# Side-chain chemistry at the surface of a MarR-type protein

A binder for this MarR-type helix-turn-helix protein from Actinomycetes faces a chemically mixed site. Long, flexible, positively charged side chains lie among small polar and hydrophobic ones, and covering them means displacing water that the binder must somehow replace.

Target sequence: MTSPGPADTAAELADALTRAMKRIRRRTMQRLEPYGITPAQARALRTLAHAPGCESAETMRLSELAERLRIAPRSATTVVDALEEAGLVARTPDPADRRAVRLVLTTAGHGALERISQVRHEVAQQYFGPVSPAEQDSLLRALRHAEEAYEAGTTP

Starting minibinder, 66 residues: EVFFSDDDLDDFAWYYERIARERGNRVSLREIARRFLKYYFGNPSLVDDLVEQLKRTGFLKYLLND

Structure prediction before any mutation:
Amino acid sequence: MTSPGPADTAAELADALTRAMKRIRRRTMQRLEPYGITPAQARALRTLAHAPGCESAETMRLSELAERLRIAPRSATTVVDALEEAGLVARTPDPADRRAVRLVLTTAGHGALERISQVRHEVAQQYFGPVSPAEQDSLLRALRHAEEAYEAGTTP
Amino acid sequence: EVFFSDDDLDDFAWYYERIARERGNRVSLREIARRFLKYYFGNPSLVDDLVEQLKRTGFLKYLLND
Repeated sequence: MTSPGPADTAAELADALTRAMKRIRRRTMQRLEPYGITPAQARALRTLAHAPGCESAETMRLSELAERLRIAPRSATTVVDALEEAGLVARTPDPADRRAVRLVLTTAGHGALERISQVRHEVAQQYFGPVSPAEQDSLLRALRHAEEAYEAGTTP
Repeated sequence: EVFFSDDDLDDFAWYYERIARERGNRVSLREIARRFLKYYFGNPSLVDDLVEQLKRTGFLKYLLND
């Protein structure tokens, strides 16, 4: 096997990362199907669970969810309607503004989120299983290095 | 304006190709979109929005022109 040149290697790496992300996402989608959780619902639940801040209850305004998902408010409403119908999320009035709606994870919602994390972990383990732990660690370090440089405003 | 992310559209393309190959028949874009949204969002309420977004971005030309 020949090693490609540096410019060729970076392009091949970008292609490989894109394929890995798509395969992991699609397999996760397939494995979540028996639990009745769609990929859009999983993204919304994870976003709600990682809401920053002052509030301890993992609440978020519906408008903030749409903004974080970078989708139109009507798309976010459609996802939230499905989550509420499944019993995973509840709408509550915002105590500071009765016209605003806050979203709260139910007990079942927390359970679904744990399921999503378990599935994603298993899928990643299967995908990277042929890659030794040392090689996985090297890859992770390289990706972290690139991300840190990007955030610092430095480009190669 | 943007109802579906680039990742959503990419997953739709993958789903479209799978359905087209498995059935061996021409299936309308709207019906494939409807089925995809049932699996992806849990209901097909945004089918018209998906079809319109596919048309506007030119994504459909790459799918259908082979």

All complexes described here are computer models, and every outcome is a prediction drawn from them. Each variant makes swaps in the baseline, the best binder so far. The first baseline has no reliably predicted binding position.

## 1. E1→K and D49→E

With E1→K at the binder's N-terminus and D49→E in helix 3, the variant ranks about level with the baseline. Neither the charge reversal nor the longer acid yields a dependable pose, and the baseline stays.

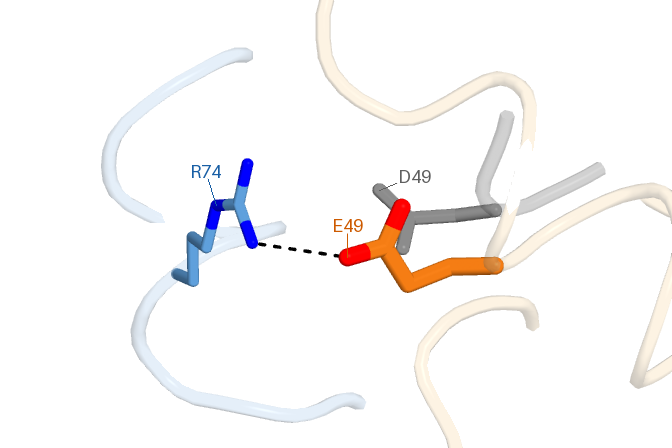
D49→E near target R74, with the old side chain gray, the new one orange and target residues blue. Throughout, dashed lines are the polar contacts of just the one model drawn; the discussion ignores those that don't recur across predictions.

## 2. S45→H

The loop swap S45→H ranks lower and is dropped. An imidazole ring replaces a small hydroxyl, but neither complex is defined well enough to explain the decline.

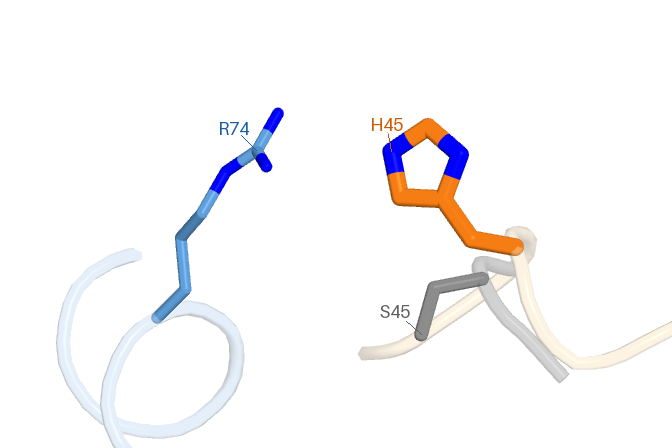
S45→H near target R74, with the old binder laid onto the new pose.

## 3. N43→R and L46→V

Combining N43→R and L46→V in the same loop underperforms in silico. The pair adds positive charge and shortens a hydrophobic side chain. The pose remains uncertain, leaving the cause unknown, and neither swap is kept.

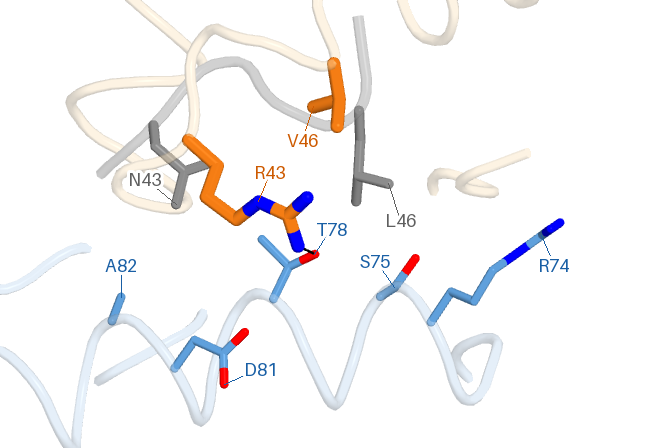
N43→R and L46→V with target R74, S75, T78, D81 and A82.

## 4. E1→P and Y40→N

The variant carrying E1→P at the terminus and Y40→N in helix 2 ranks higher and becomes the baseline. A defined interface now appears. Binder P1 rests against target A72, while binder N40 lies against target P39 and A40, makes a backbone hydrogen bond with T38 and bonds to the backbone of A40. A compact amide may fit this spot better than a bulky phenol, although the swaps cannot be credited separately.

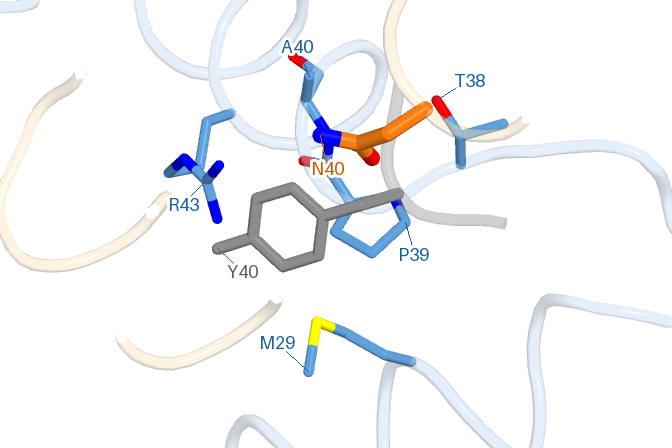
Y40→N with target M29, T38, P39, A40 and R43.

## 5. R18→K and N40→Y

Introducing R18→K in helix 1 and N40→Y in helix 2 gives a variant that ranks far lower. Binder R18 only grazed target E33, whereas N40 made hydrogen bonds with target T38 and A40. Restoring tyrosine is therefore the likelier reason the pose dissolves, though lysine may contribute. Both swaps are discarded.

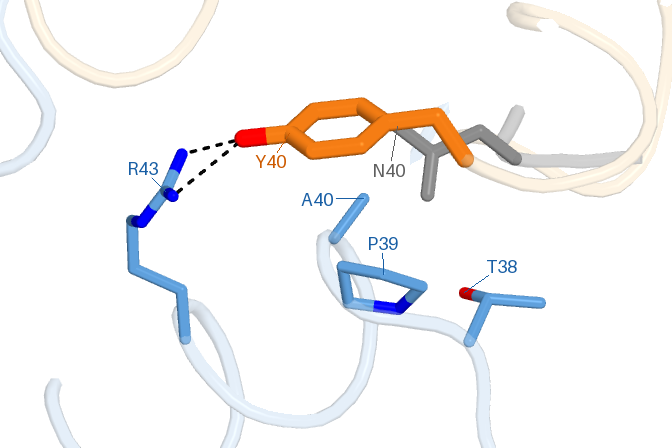
N40→Y with target T38, P39, A40 and R43.

## 6. F3→N and Y39→H

F3→N in the N-terminal loop, paired with Y39→H in helix 2, underperforms heavily in silico. Binder F3 lay against target A72 and R74, with a backbone hydrogen bond to S75, and binder Y39 covered target T38 and P39. Both replacements are smaller and more polar, and either could account for the loss of a reliable pose. The baseline stands.

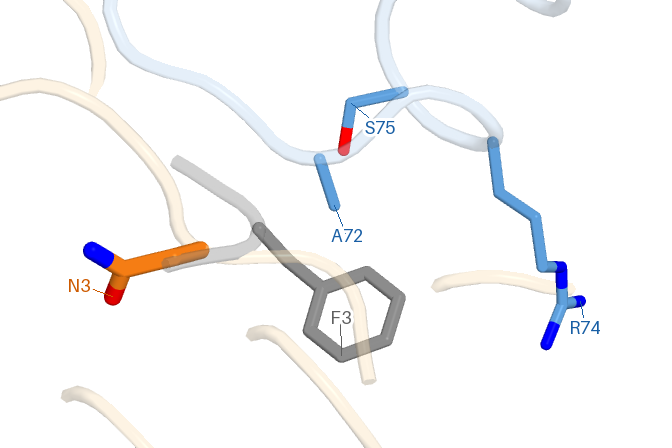
F3→N with target A72, R74 and S75, the variant laid onto the earlier design's pose.

## 7. F41→L

F41→L, in helix 2, outperforms the baseline in silico and is carried forward. Phenylalanine touched target A40, T78 and V79; leucine keeps the contacts with T78 and V79 but leaves A40. Since this is the only swap, a smaller, branched hydrocarbon appears to suit the patch better than a rigid ring.

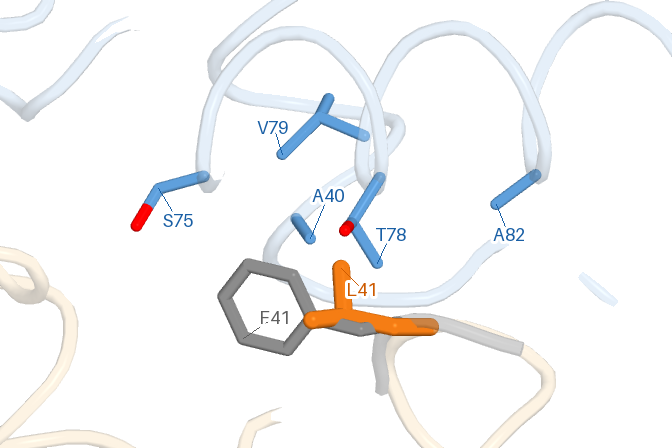
F41→L with target A40, S75, T78, V79 and A82.

## 8. D7→Q and D8→Q

With D7→Q and D8→Q in helix 1, the binder ranks much lower. Binder D7 sat against target R43, and D8 formed a salt bridge with it. Glutamine can hydrogen-bond but carries no charge, which plausibly explains why no stable placement is predicted. Both aspartates stay.

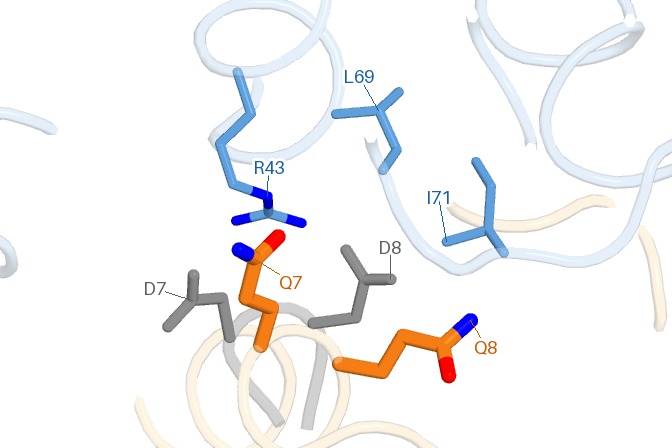
D7→Q and D8→Q with target R43, L69 and I71.

## 9. D7→E and L60→G

D7→E in helix 1 and the loop swap L60→G together rank higher, giving a new baseline. Binder E7 still lies against target R43 and, with its extra methylene, also forms a salt bridge with target R70. Elsewhere, binder D10 gains contact with target R25, and binder E17 pairs with target R26. Position 60 makes no lasting contact before or after, so the longer acid is the more visible explanation, but an indirect effect of glycine remains possible.

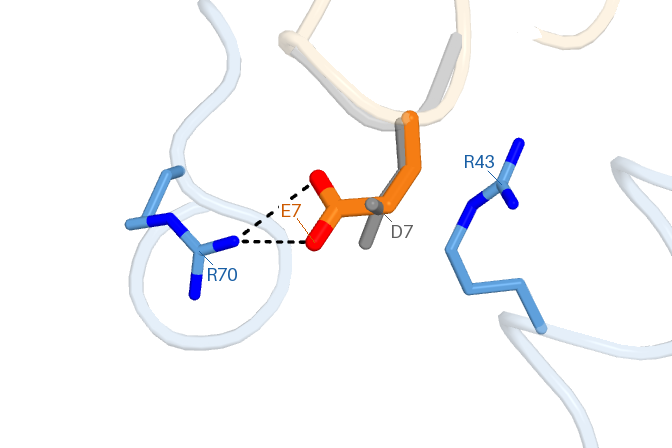
D7→E with target R43 and R70.

## 10. S45→L and D49→E

The combination of S45→L in the loop and D49→E in helix 3 ranks far lower and is set aside. Binder S45 only brushed target T78, while D49 formed a salt bridge with target R74. The pose is now uncertain. Leucine may crowd the loop, or glutamate may misplace the charge; the latter swap's earlier, neutral showing says little, since there was then no defined interface to disturb.

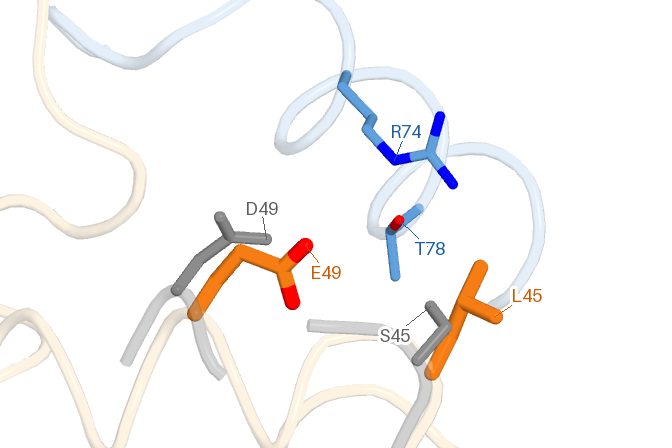
D49→E and S45→L with target R74 and T78.

## 11. D8→N

On its own, D8→N in helix 1 underperforms severely in silico. Asparagine nearly matches aspartate in shape but cannot form its salt bridge with target R43, and the model no longer places the binder reliably. This points to the negative charge itself as the requirement, and D8 is retained.

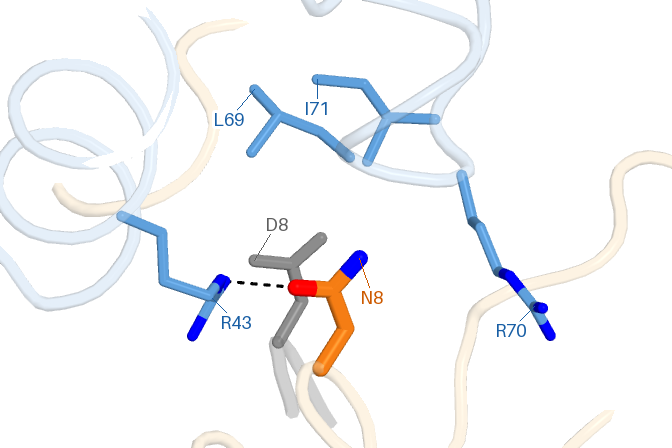
D8→N with target R43, L69, R70 and I71.

## 12. E7→R and D10→E

Two swaps in helix 1, E7→R and D10→E, produce a variant that ranks much lower. Binder E7 paired with target R70 beside R43, and binder D10 with target K22, R25 and R26. No dependable pose survives. Repulsion of the new arginine is a natural explanation, but lengthening D10 could also upset its pairings. Neither is adopted.

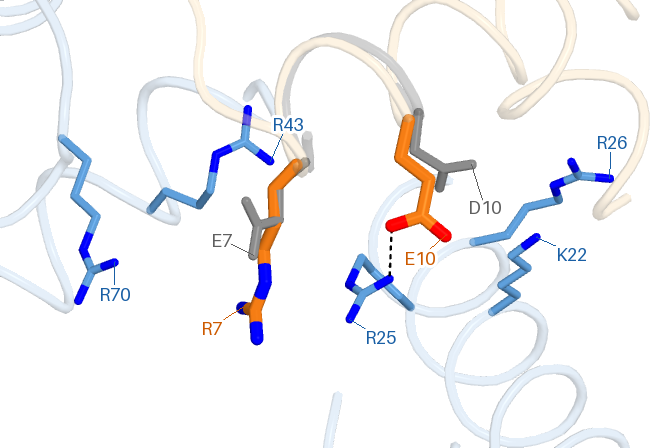
D10→E and E7→R with target K22, R25, R26, R43 and R70.

## 13. V2→I and L41→Q

V2→I near the N-terminus, with L41→Q in helix 2, ranks far below the baseline, which stays. Binder V2 made a backbone-to-backbone hydrogen bond with target A72, which I2 merely grazes. Binder Q41 still meets target T78 and V79, but puts a polar amide on a largely hydrophobic patch. Either change could be costly.

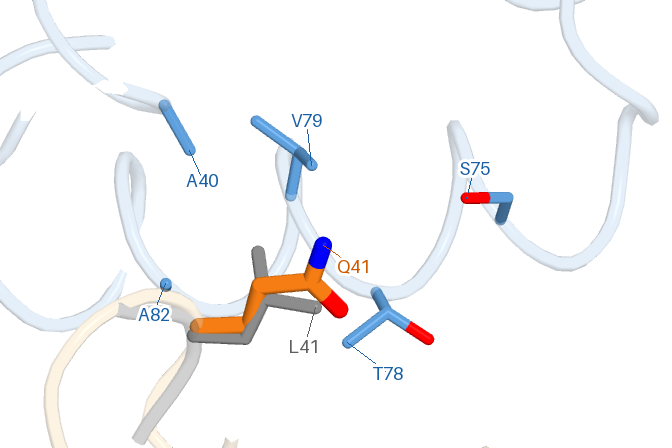
L41→Q with target A40, S75, T78, V79 and A82.

## 14. E7→D and L41→F

Reverting E7→D in helix 1 and L41→F in helix 2 underperforms by a wide margin in silico. Binder D7 touches target R43 but loses the bridge to R70, and F41 again reaches target A40 alongside T78 and V79. Binder P1 also leaves target A72, and binder E17 loses target R26. Regaining a contact with the ring evidently does not compensate, so E7 and L41 remain.

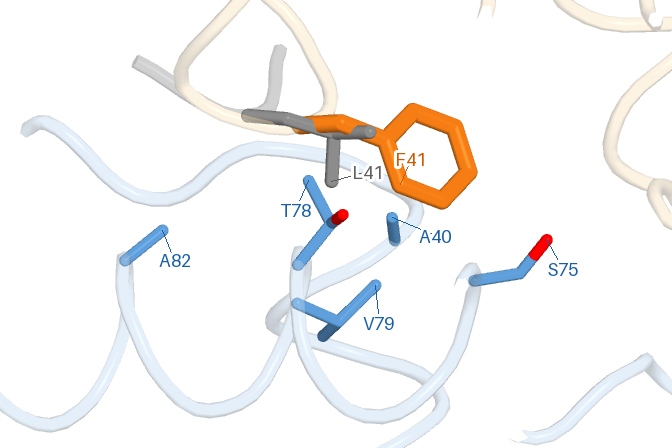
L41→F with target A40, S75, T78, V79 and A82.

## 15. V47→L

The helix 3 swap V47→L ranks higher and joins the baseline. Neither residue keeps in touch with the target, so contacts do not explain the gain. Leucine favors helices more than valine does and may steady the binder's own fold.

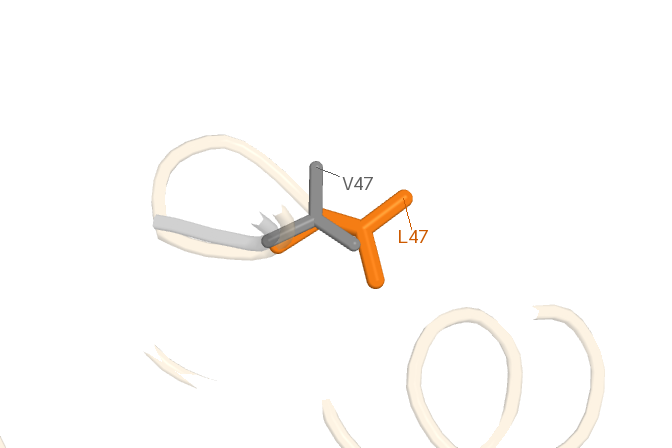
V47→L, with no target residue close enough to be drawn.

## 16. V2→P and F3→A

With V2→P and F3→A in the N-terminal loop, the variant outperforms the baseline in silico, and both swaps are kept. Binder P2 preserves the backbone bond with target A72. Binder A3 keeps the backbone bond to target S75 while giving up the ring's contacts with A72 and R74. Binder P1 gains target I71, although binder D10 loses its bridge to target R25. Proline may stiffen the loop in a useful shape, and the ring at position 3 appears dispensable in this setting.

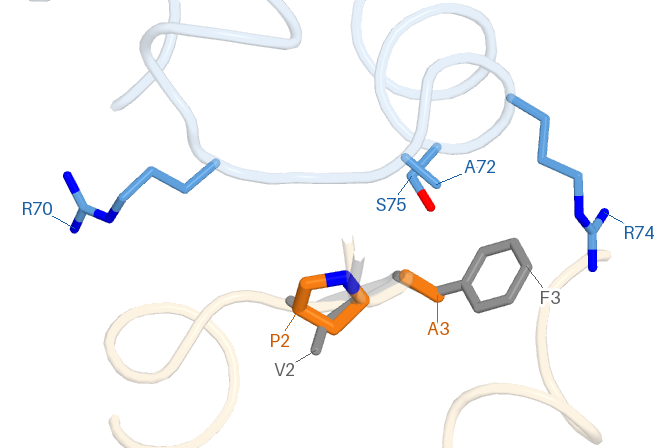
F3→A and V2→P with target R70, A72, R74 and S75.

## 17. P1→K and D11→Q

P1→K at the terminus and D11→Q in helix 1 together rank far lower and are rejected. Binder P1 lay against target I71 and A72, while D11 bridged target R25 and R43 and touched P39. The pose becomes unreliable. Both swaps make the binder more positive against a basic surface, and their effects cannot be separated.

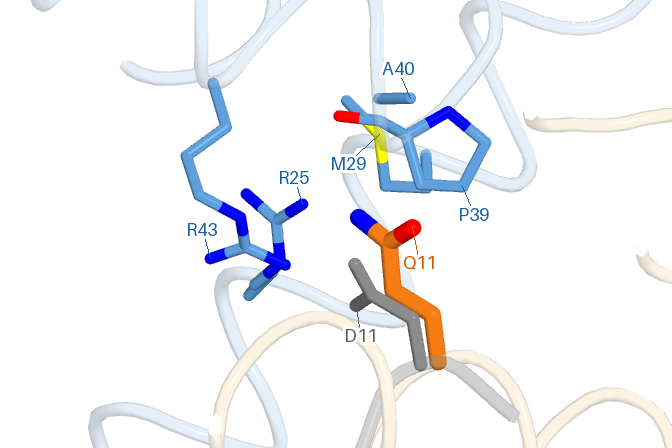
D11→Q with target R25, M29, P39, A40 and R43, the variant laid onto the earlier design's pose.

## What the target favors

Variant 16 is the best overall, ranking far higher than the start with a confidently predicted interface. It carries E1→P, V2→P, F3→A, D7→E, Y40→N, F41→L, V47→L and L60→G.

Final sequence: PPAFSDEDLDDFAWYYERIARERGNRVSLREIARRFLKYNLGNPSLLDDLVEQLKRTGFGKYLLND

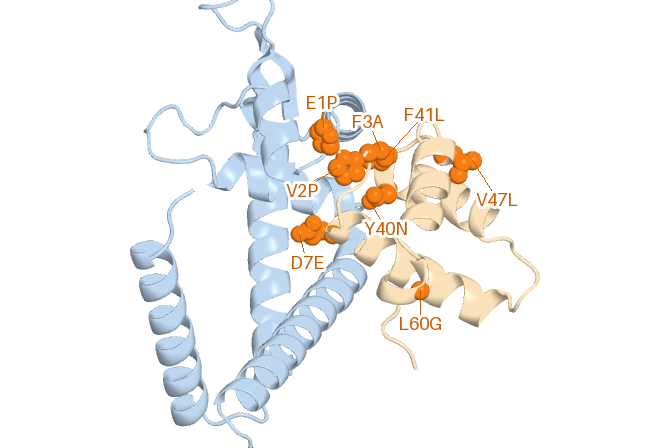
The whole final complex, with the target pale blue, the binder pale orange and side chains that differ from the start as orange spheres.

Above all, the predictions favor acids facing the target's basic residues. Binder D8 pairs with target R43, D11 with R25 and R43, D10 with K22, E17 with R26, and D49 with R74; the evidence is cleanest for D8. Glutamate is favored at binder position 7, although the final model shows it against target R43 without the earlier bridge to R70. Binder R18 supplies the opposite charge for target E33.

Elsewhere, the models favor compact residues: a P1–P2–A3 terminus along target I71, A72 and S75, the N40 amide at target T38 and A40, and aliphatic L41 on target T78 and V79. Binder W14 covers target R26, M29 and Q30, though it is never varied, and binder Y39 and L46 rest on target P39 and on S75 and T78, respectively. Away from the interface, leucine is preferred to valine at binder position 47.

The predictions argue against neutralizing or reversing the helix 1 acids and against an aromatic ring at binder position 41. Less certainly, because the evidence comes from paired swaps, they also disfavor tyrosine at 40 and a polar side chain at 41.